The target was a cupin-like domain-containing protein from Neoptera.

Target sequence: SIDGPLVLQNITRSDFAPFAYSSQPIIIKNAVAHWPALKLLNYSYLKDLYEKVPGAMDEDCQFLHFRSADIKSLKDFFSMPKSRVEMKDGSDLTWYVGWSNCHPVVLEELRKLYPRPHFLPEDAEMPNTDYIFLGFEQGAFMHLDYIPRLMWQAQLQGNKTWVLAPTPECDSVCHTFSFYVEPGDAVLVDTRMWYHGTSIPKGQFALTIQSEYG

Starting nanobody, numbered sequentially along the chain: QVQLVESGGGSVQAGGSLRLSCAASGQTDSIWIMGWFRQAPGKEREGVAALDTNNGNTYYADSVKGRFTVSLDNAKNTVYLQMNSLKPEDTALYYCAAIHAPLREPLTQRFYLYWGQGTQVTVSA

All structures and binding outcomes here were computed, not measured.

## Mutant 1: position 111

The first substitution was phenylalanine 111 to tyrosine, at a CDR3 position that rested against the target's Met142, Ala165 and Tyr195. It seemed not to matter for predicted binding, and the starting design remained the current lead. Tyrosine lost Ala165 but kept the other two contacts, suggesting room for an added hydroxyl.

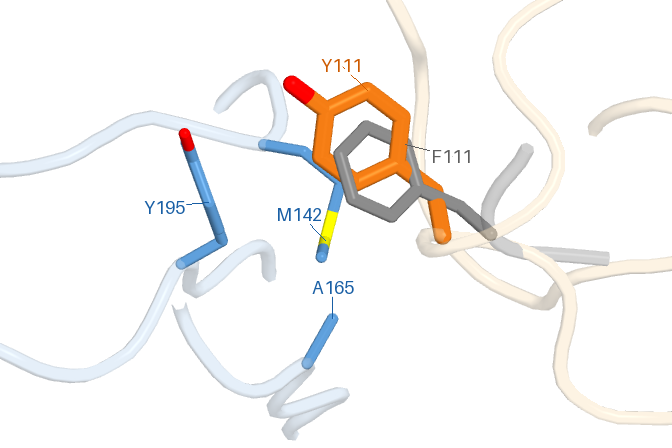
Phenylalanine 111 (gray) to tyrosine (orange), with target Met142, Ala165 and Tyr195 (blue). Each close-up shows one of several predicted models, with close polar atoms joined by dashes; the text goes by what most predictions agree on, which may be fewer bonds.

## Mutant 2: positions 29 and 100

Aspartate 29 to serine in CDR1 accompanied histidine 100 to threonine in CDR3. Asp29 had no steady contact, while His100 touched target Thr161 and hydrogen-bonded through its backbone to Ser199. The takeaway was improved predicted binding, and this became the current lead.

Thr100 kept the backbone bond, and Ser29 grazed target Lys202. The binder's Trp32 gained target Arg67, while its Arg110 traded a hydrogen bond to Tyr195 for contacts with Pro166 and Pro168. Neither substitution could be credited alone.

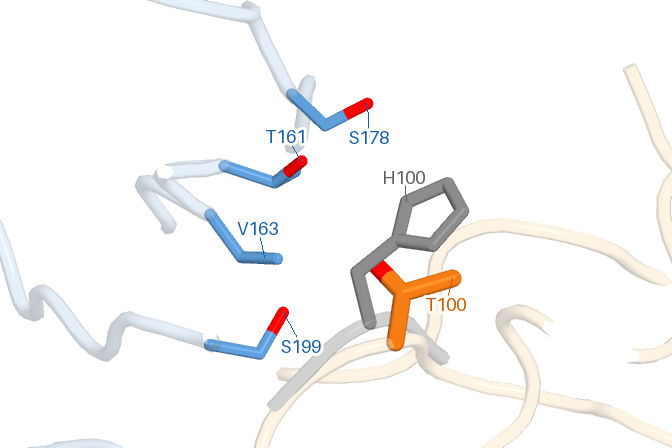
Histidine 100 to threonine, with target Thr161 and Ser199.

## Mutant 3: position 103

Leucine 103 to tyrosine replaced a CDR3 side chain lying against target Met142. Predicted binding trailed far behind that of the current lead. Tyrosine only brushed target Phe141, and binder Arg110 lost Pro166 and Pro168. The bulky ring probably did not fit where leucine had.

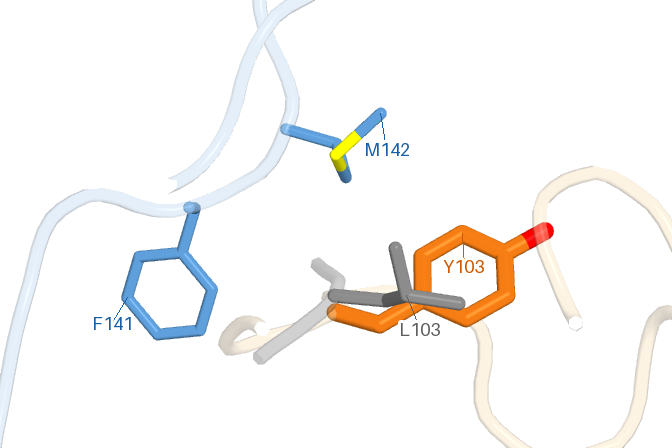
Leucine 103 to tyrosine, with target Phe141 and Met142.

## Mutant 4: positions 55 and 110

Asparagine 55 to glutamate in CDR2 came with arginine 110 to glutamate in CDR3. Asn55 had grazed target Arg67. Arg110 had formed a salt bridge with target Asp171, hydrogen-bonded to Pro166 and Thr176, and leaned on Pro168 and Tyr195. With both substitutions built in, the nanobody was predicted to be a looser partner.

Glu55 gained bonds to target Arg67 and Gln138, but Glu110 kept only a faint touch on Tyr195. Losing the arginine's network and placing a negative charge near Asp171 likely outweighed the gain.

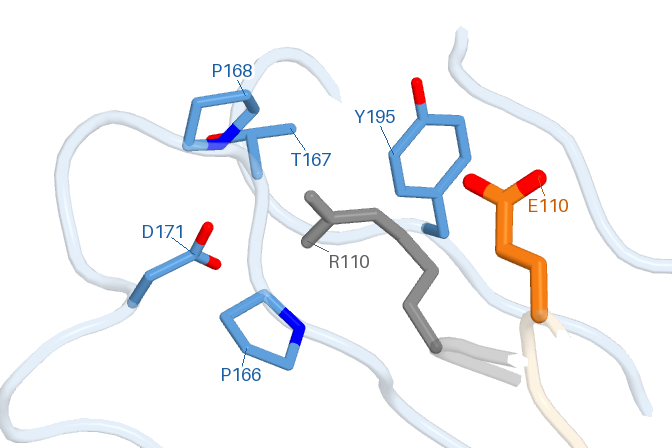
Arginine 110 to glutamate, with target Pro166, Asp171 and Tyr195.

## Mutant 5: position 104

Arginine 104 to proline changed a CDR3 residue resting on target Phe141. One would expect this mutant to bind far more weakly than the current lead. No reliable placement emerged, so contacts offered no explanation, though proline may have distorted the loop's backbone.

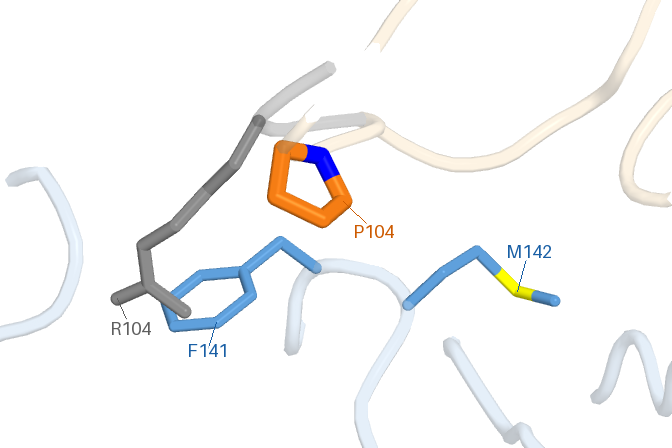
Arginine 104 to proline, with target Phe141 and Met142.

## Mutant 6: positions 100 and 101

Threonine 100 to histidine was paired with alanine 101 to glycine. Thr100 had bonded to target Ser199, and Ala101 had sat against Val163 and Gly197. The pair seemed to hurt predicted binding. Both new residues made only glancing contacts, perhaps because glycine removed a packing methyl and loosened the loop, although the restored histidine may have contributed.

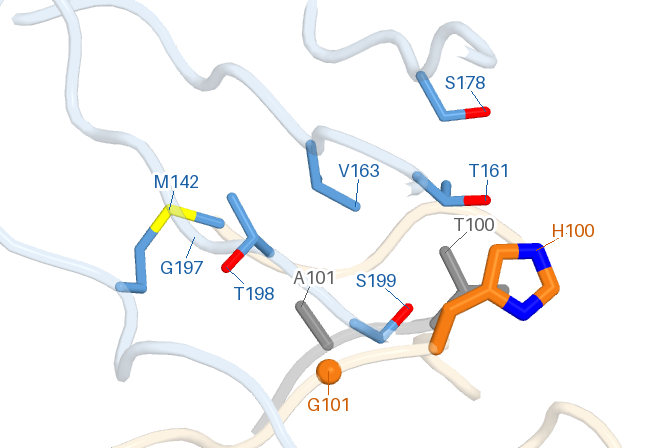
Threonine 100 to histidine and alanine 101 to glycine, with target Val163, Gly197 and Ser199.

## Mutant 7: positions 34 and 101

Methionine 34 to phenylalanine, at a CDR1 site without steady target contact, joined alanine 101 to valine, facing target Val163 and Gly197. The modelled result was better binding, making this the current lead.

Val101 kept both contacts and added target Thr198, while binder Ile99 lost Met142 and Phe34 made no steady contact. Valine plausibly filled the space against the target's strands better, but an indirect effect of Phe34 could not be excluded.

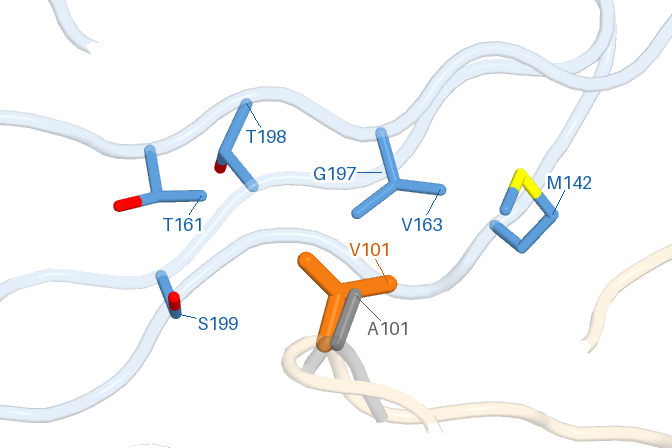
Alanine 101 to valine, with target Val163, Gly197 and Thr198.

## Mutant 8: position 99

Isoleucine 99 to valine shortened a CDR3 side chain touching target Val163. Predicted binding surpassed that of the current lead, which this mutant replaced. Valine touched the same residue, so the contacts did not explain the gain.

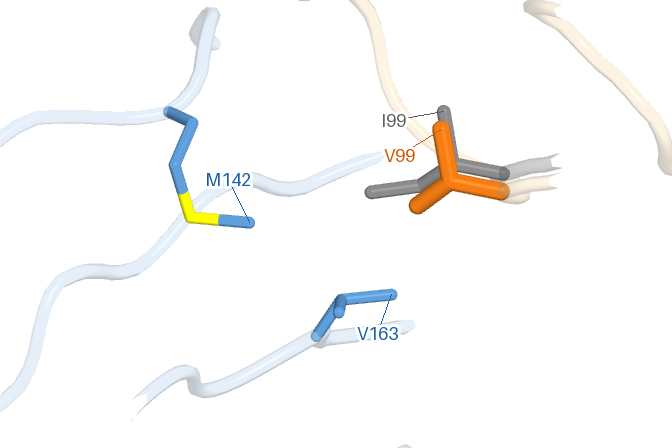
Isoleucine 99 to valine, with target Met142 and Val163.

## Mutant 9: positions 100 and 112

Threonine 100 to serine was combined with tyrosine 112 to isoleucine, also in CDR3. Thr100 had bonded to target Ser199, and Tyr112 had skimmed Thr176. So modified, the nanobody was predicted to be about as tight a partner, and the current lead stayed. Both contacts persisted, probably because neither a backbone bond nor a marginal touch depended much on these side chains.

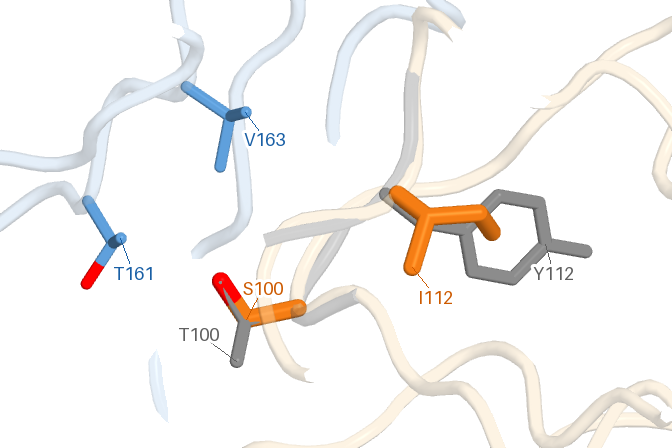
Threonine 100 to serine and tyrosine 112 to isoleucine, with target Thr161 and Val163.

## Mutant 10: positions 101 and 102

Valine 101 to asparagine came with proline 102 to tyrosine. Val101 had met target Val163, Gly197 and Thr198, while Pro102 had covered Ala140 and Phe141 and bonded backbone to backbone with Met142. Much weaker binding would be expected of this mutant.

Asn101 lost Val163 and Thr198, and Tyr102 reached target Arg67 but lost the backbone bond. Binder Asp52 also lost its salt bridge to Arg67. The polar amide and large ring probably unseated the loop.

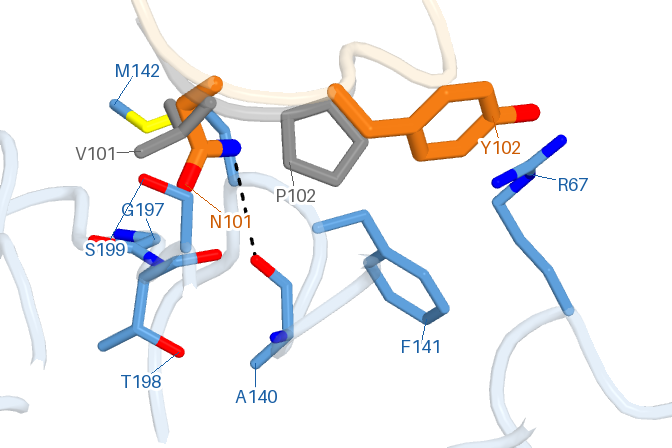
Valine 101 to asparagine and proline 102 to tyrosine, with target Arg67, Phe141 and Met142.

## Mutant 11: position 110

Arginine 110 to leucine replaced the binder's salt-bridge partner for target Asp171. The substitution appeared to harm computed binding. Leucine lay against target Ala165 and Pro166 and kept the backbone bond to Thr176, but this nonpolar contact apparently could not replace arginine's charge and reach.

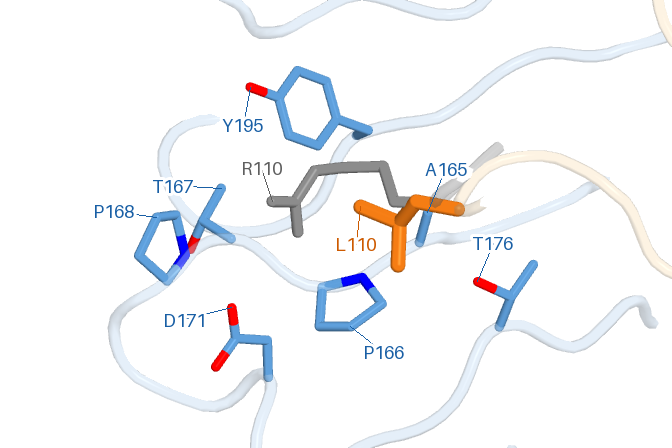
Arginine 110 to leucine, with target Ala165, Pro166 and Asp171.

## Mutant 12: positions 32 and 101

Tryptophan 32 to histidine in CDR1 accompanied valine 101 to serine. Trp32 had spanned target Arg67, Gln138 and Ser199, and Val101 had contacted Val163, Gly197 and Thr198. The upshot was a sharp deterioration in predicted binding.

His32 only grazed Arg67, while Ser101 lost Thr198 and bonded to the backbone of target Ala140. Two smaller side chains likely gave up more packing than that bond repaid.

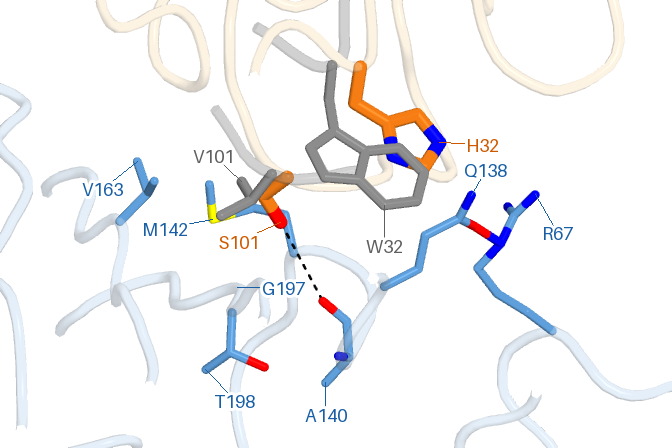
Tryptophan 32 to histidine and valine 101 to serine, with target Arg67, Ala140 and Val163.

## Mutant 13: position 103

Leucine 103 to methionine varied a contact with target Met142. Predicted binding resembled that of the current lead, which was retained. Methionine kept the contact, suggesting that a flexible nonpolar chain fitted where tyrosine had not.

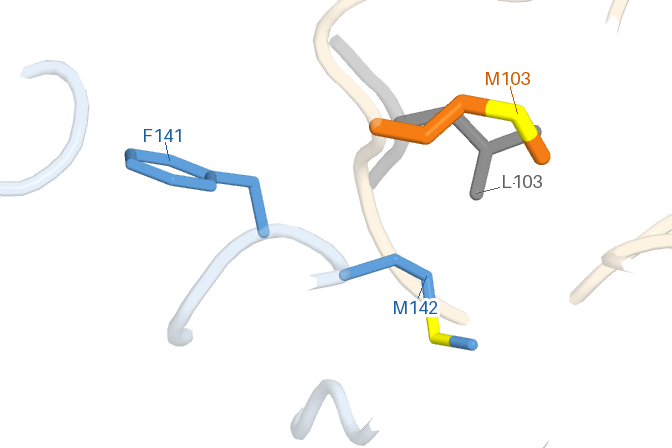
Leucine 103 to methionine, with target Phe141 and Met142.

## Mutant 14: positions 104 and 111

Arginine 104 to isoleucine was paired with phenylalanine 111 to methionine. Arg104 had touched target Phe141, and Phe111 had touched Met142 and Tyr195. Carrying both, the nanobody was modelled as a looser partner.

Those contacts survived and Ile104 added target Arg67, but the binder's Asp52, Trp32 and Val99 lost Arg67, Ser199 and Val163, respectively. The cost may have come from these wider shifts.

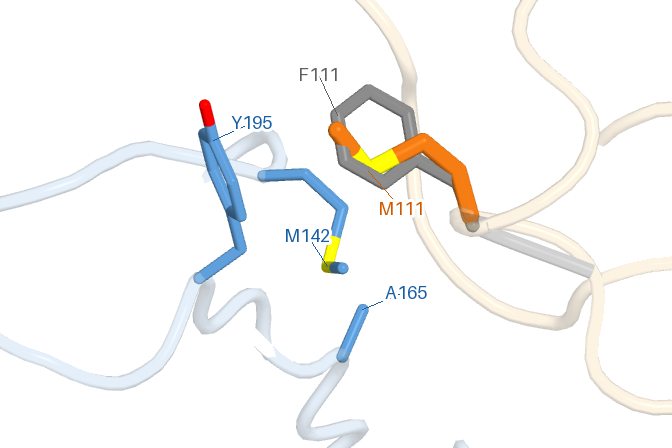
Phenylalanine 111 to methionine, with target Met142 and Tyr195.

## Mutant 15: positions 104 and 112

Arginine 104 to aspartate and tyrosine 112 to aspartate changed residues that rested on target Phe141 and brushed Thr176, respectively. One would expect far weaker binding than with the current lead. The complex could not be modelled with confidence, leaving the added negative charge only a possible cause.

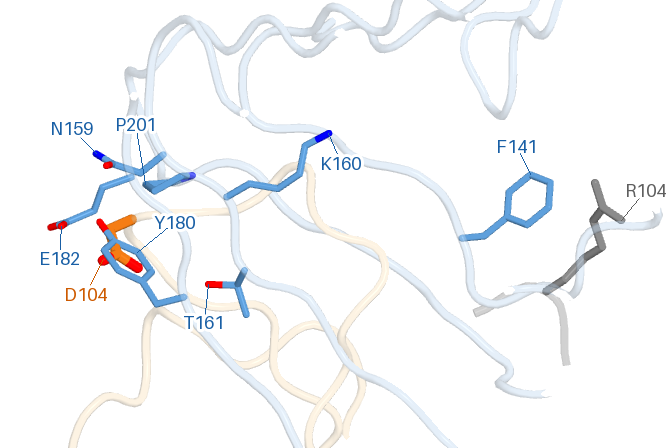
Arginine 104 to aspartate, laid onto the earlier design's pose, with target Phe141, Lys160 and Glu182.

## Mutant 16: positions 102 and 111

Proline 102 to leucine joined phenylalanine 111 to valine. Pro102 had engaged target Ala140 through Met142, and Phe111 had spanned Met142 and Tyr195. Together they seemed to hurt predicted binding greatly.

Leu102 kept the backbone bond but exchanged Ala140 for target Arg67 and Gln138, while Val111 lost Tyr195. The loss of proline's rigidity, the shorter reach at 111, or both could account for this.

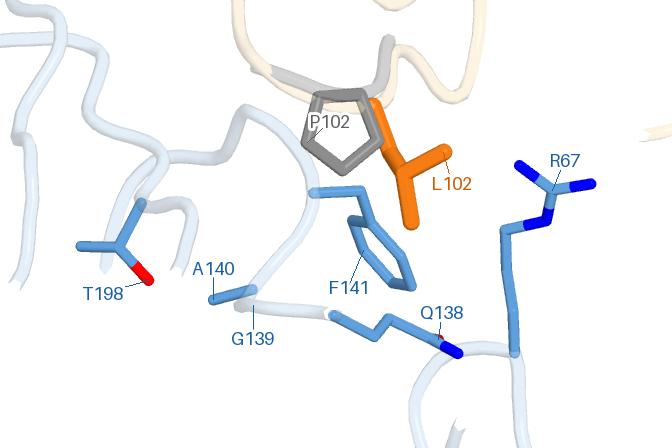
Proline 102 to leucine, with target Arg67, Gln138 and Phe141.

## Mutant 17: positions 101 and 110

Valine 101 to threonine, facing target Val163, Gly197 and Thr198, came with arginine 110 to alanine, facing Pro166, Asp171 and their neighbours. The takeaway was much poorer predicted binding.

Thr101 bonded to the target backbone at Ala140 and Thr198, but Ala110 kept only its backbone bond to Thr176. Losing arginine probably contributed, as with leucine, though threonine's share was not isolated.

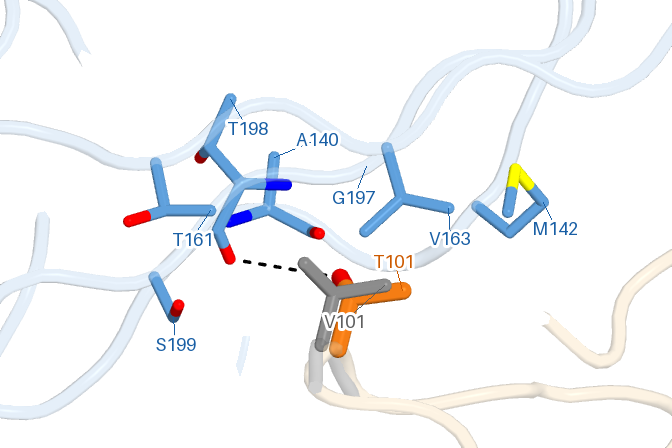
Valine 101 to threonine, with target Ala140, Val163 and Thr198.

## The final design

Mutant 8 was the best overall, with predicted binding far better than at the start. It carried aspartate 29 to serine, methionine 34 to phenylalanine, isoleucine 99 to valine, histidine 100 to threonine and alanine 101 to valine.

Final sequence: QVQLVESGGGSVQAGGSLRLSCAASGQTSSIWIFGWFRQAPGKEREGVAALDTNNGNTYYADSVKGRFTVSLDNAKNTVYLQMNSLKPEDTALYYCAAVTVPLREPLTQRFYLYWGQGTQVTVSA

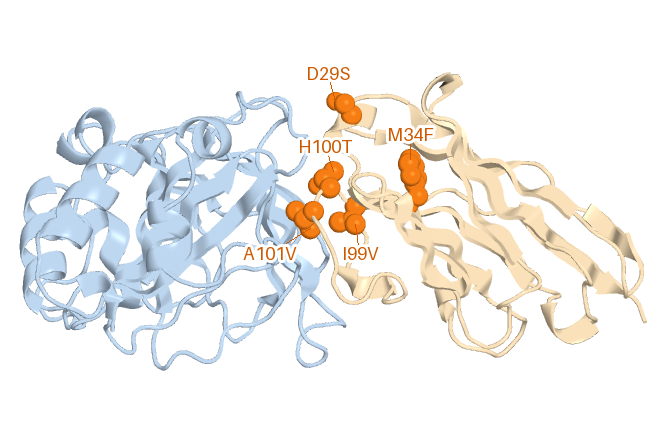
The final complex, with the target pale blue, the binder pale orange and side chains differing from the start as orange spheres.

## What the target wants

The predictions favored an interface carried by CDR3, with compact residues against the target's strands: valine at binder positions 99 and 101, and threonine or serine at 100. Along the target's Ala140 to Met142 loop, they favored proline at 102, leucine or methionine at 103, and arginine at 104. Binder position 110 was best served by arginine reaching target Asp171, and 111 by phenylalanine or tyrosine spanning Met142 and Tyr195. The binder's Trp32 and Asp52 added support at target Arg67.

The clearest choices to avoid, each tested alone, were tyrosine at 103, proline at 104 and leucine at 110. Paired substitutions also argued, less directly, against glycine or polar residues at 101, bulk at 102, acids at 104 or 110, and smaller side chains at 32 or 111. New hydrogen bonds did not rescue predicted binding when existing packing or the Arg110 network was lost.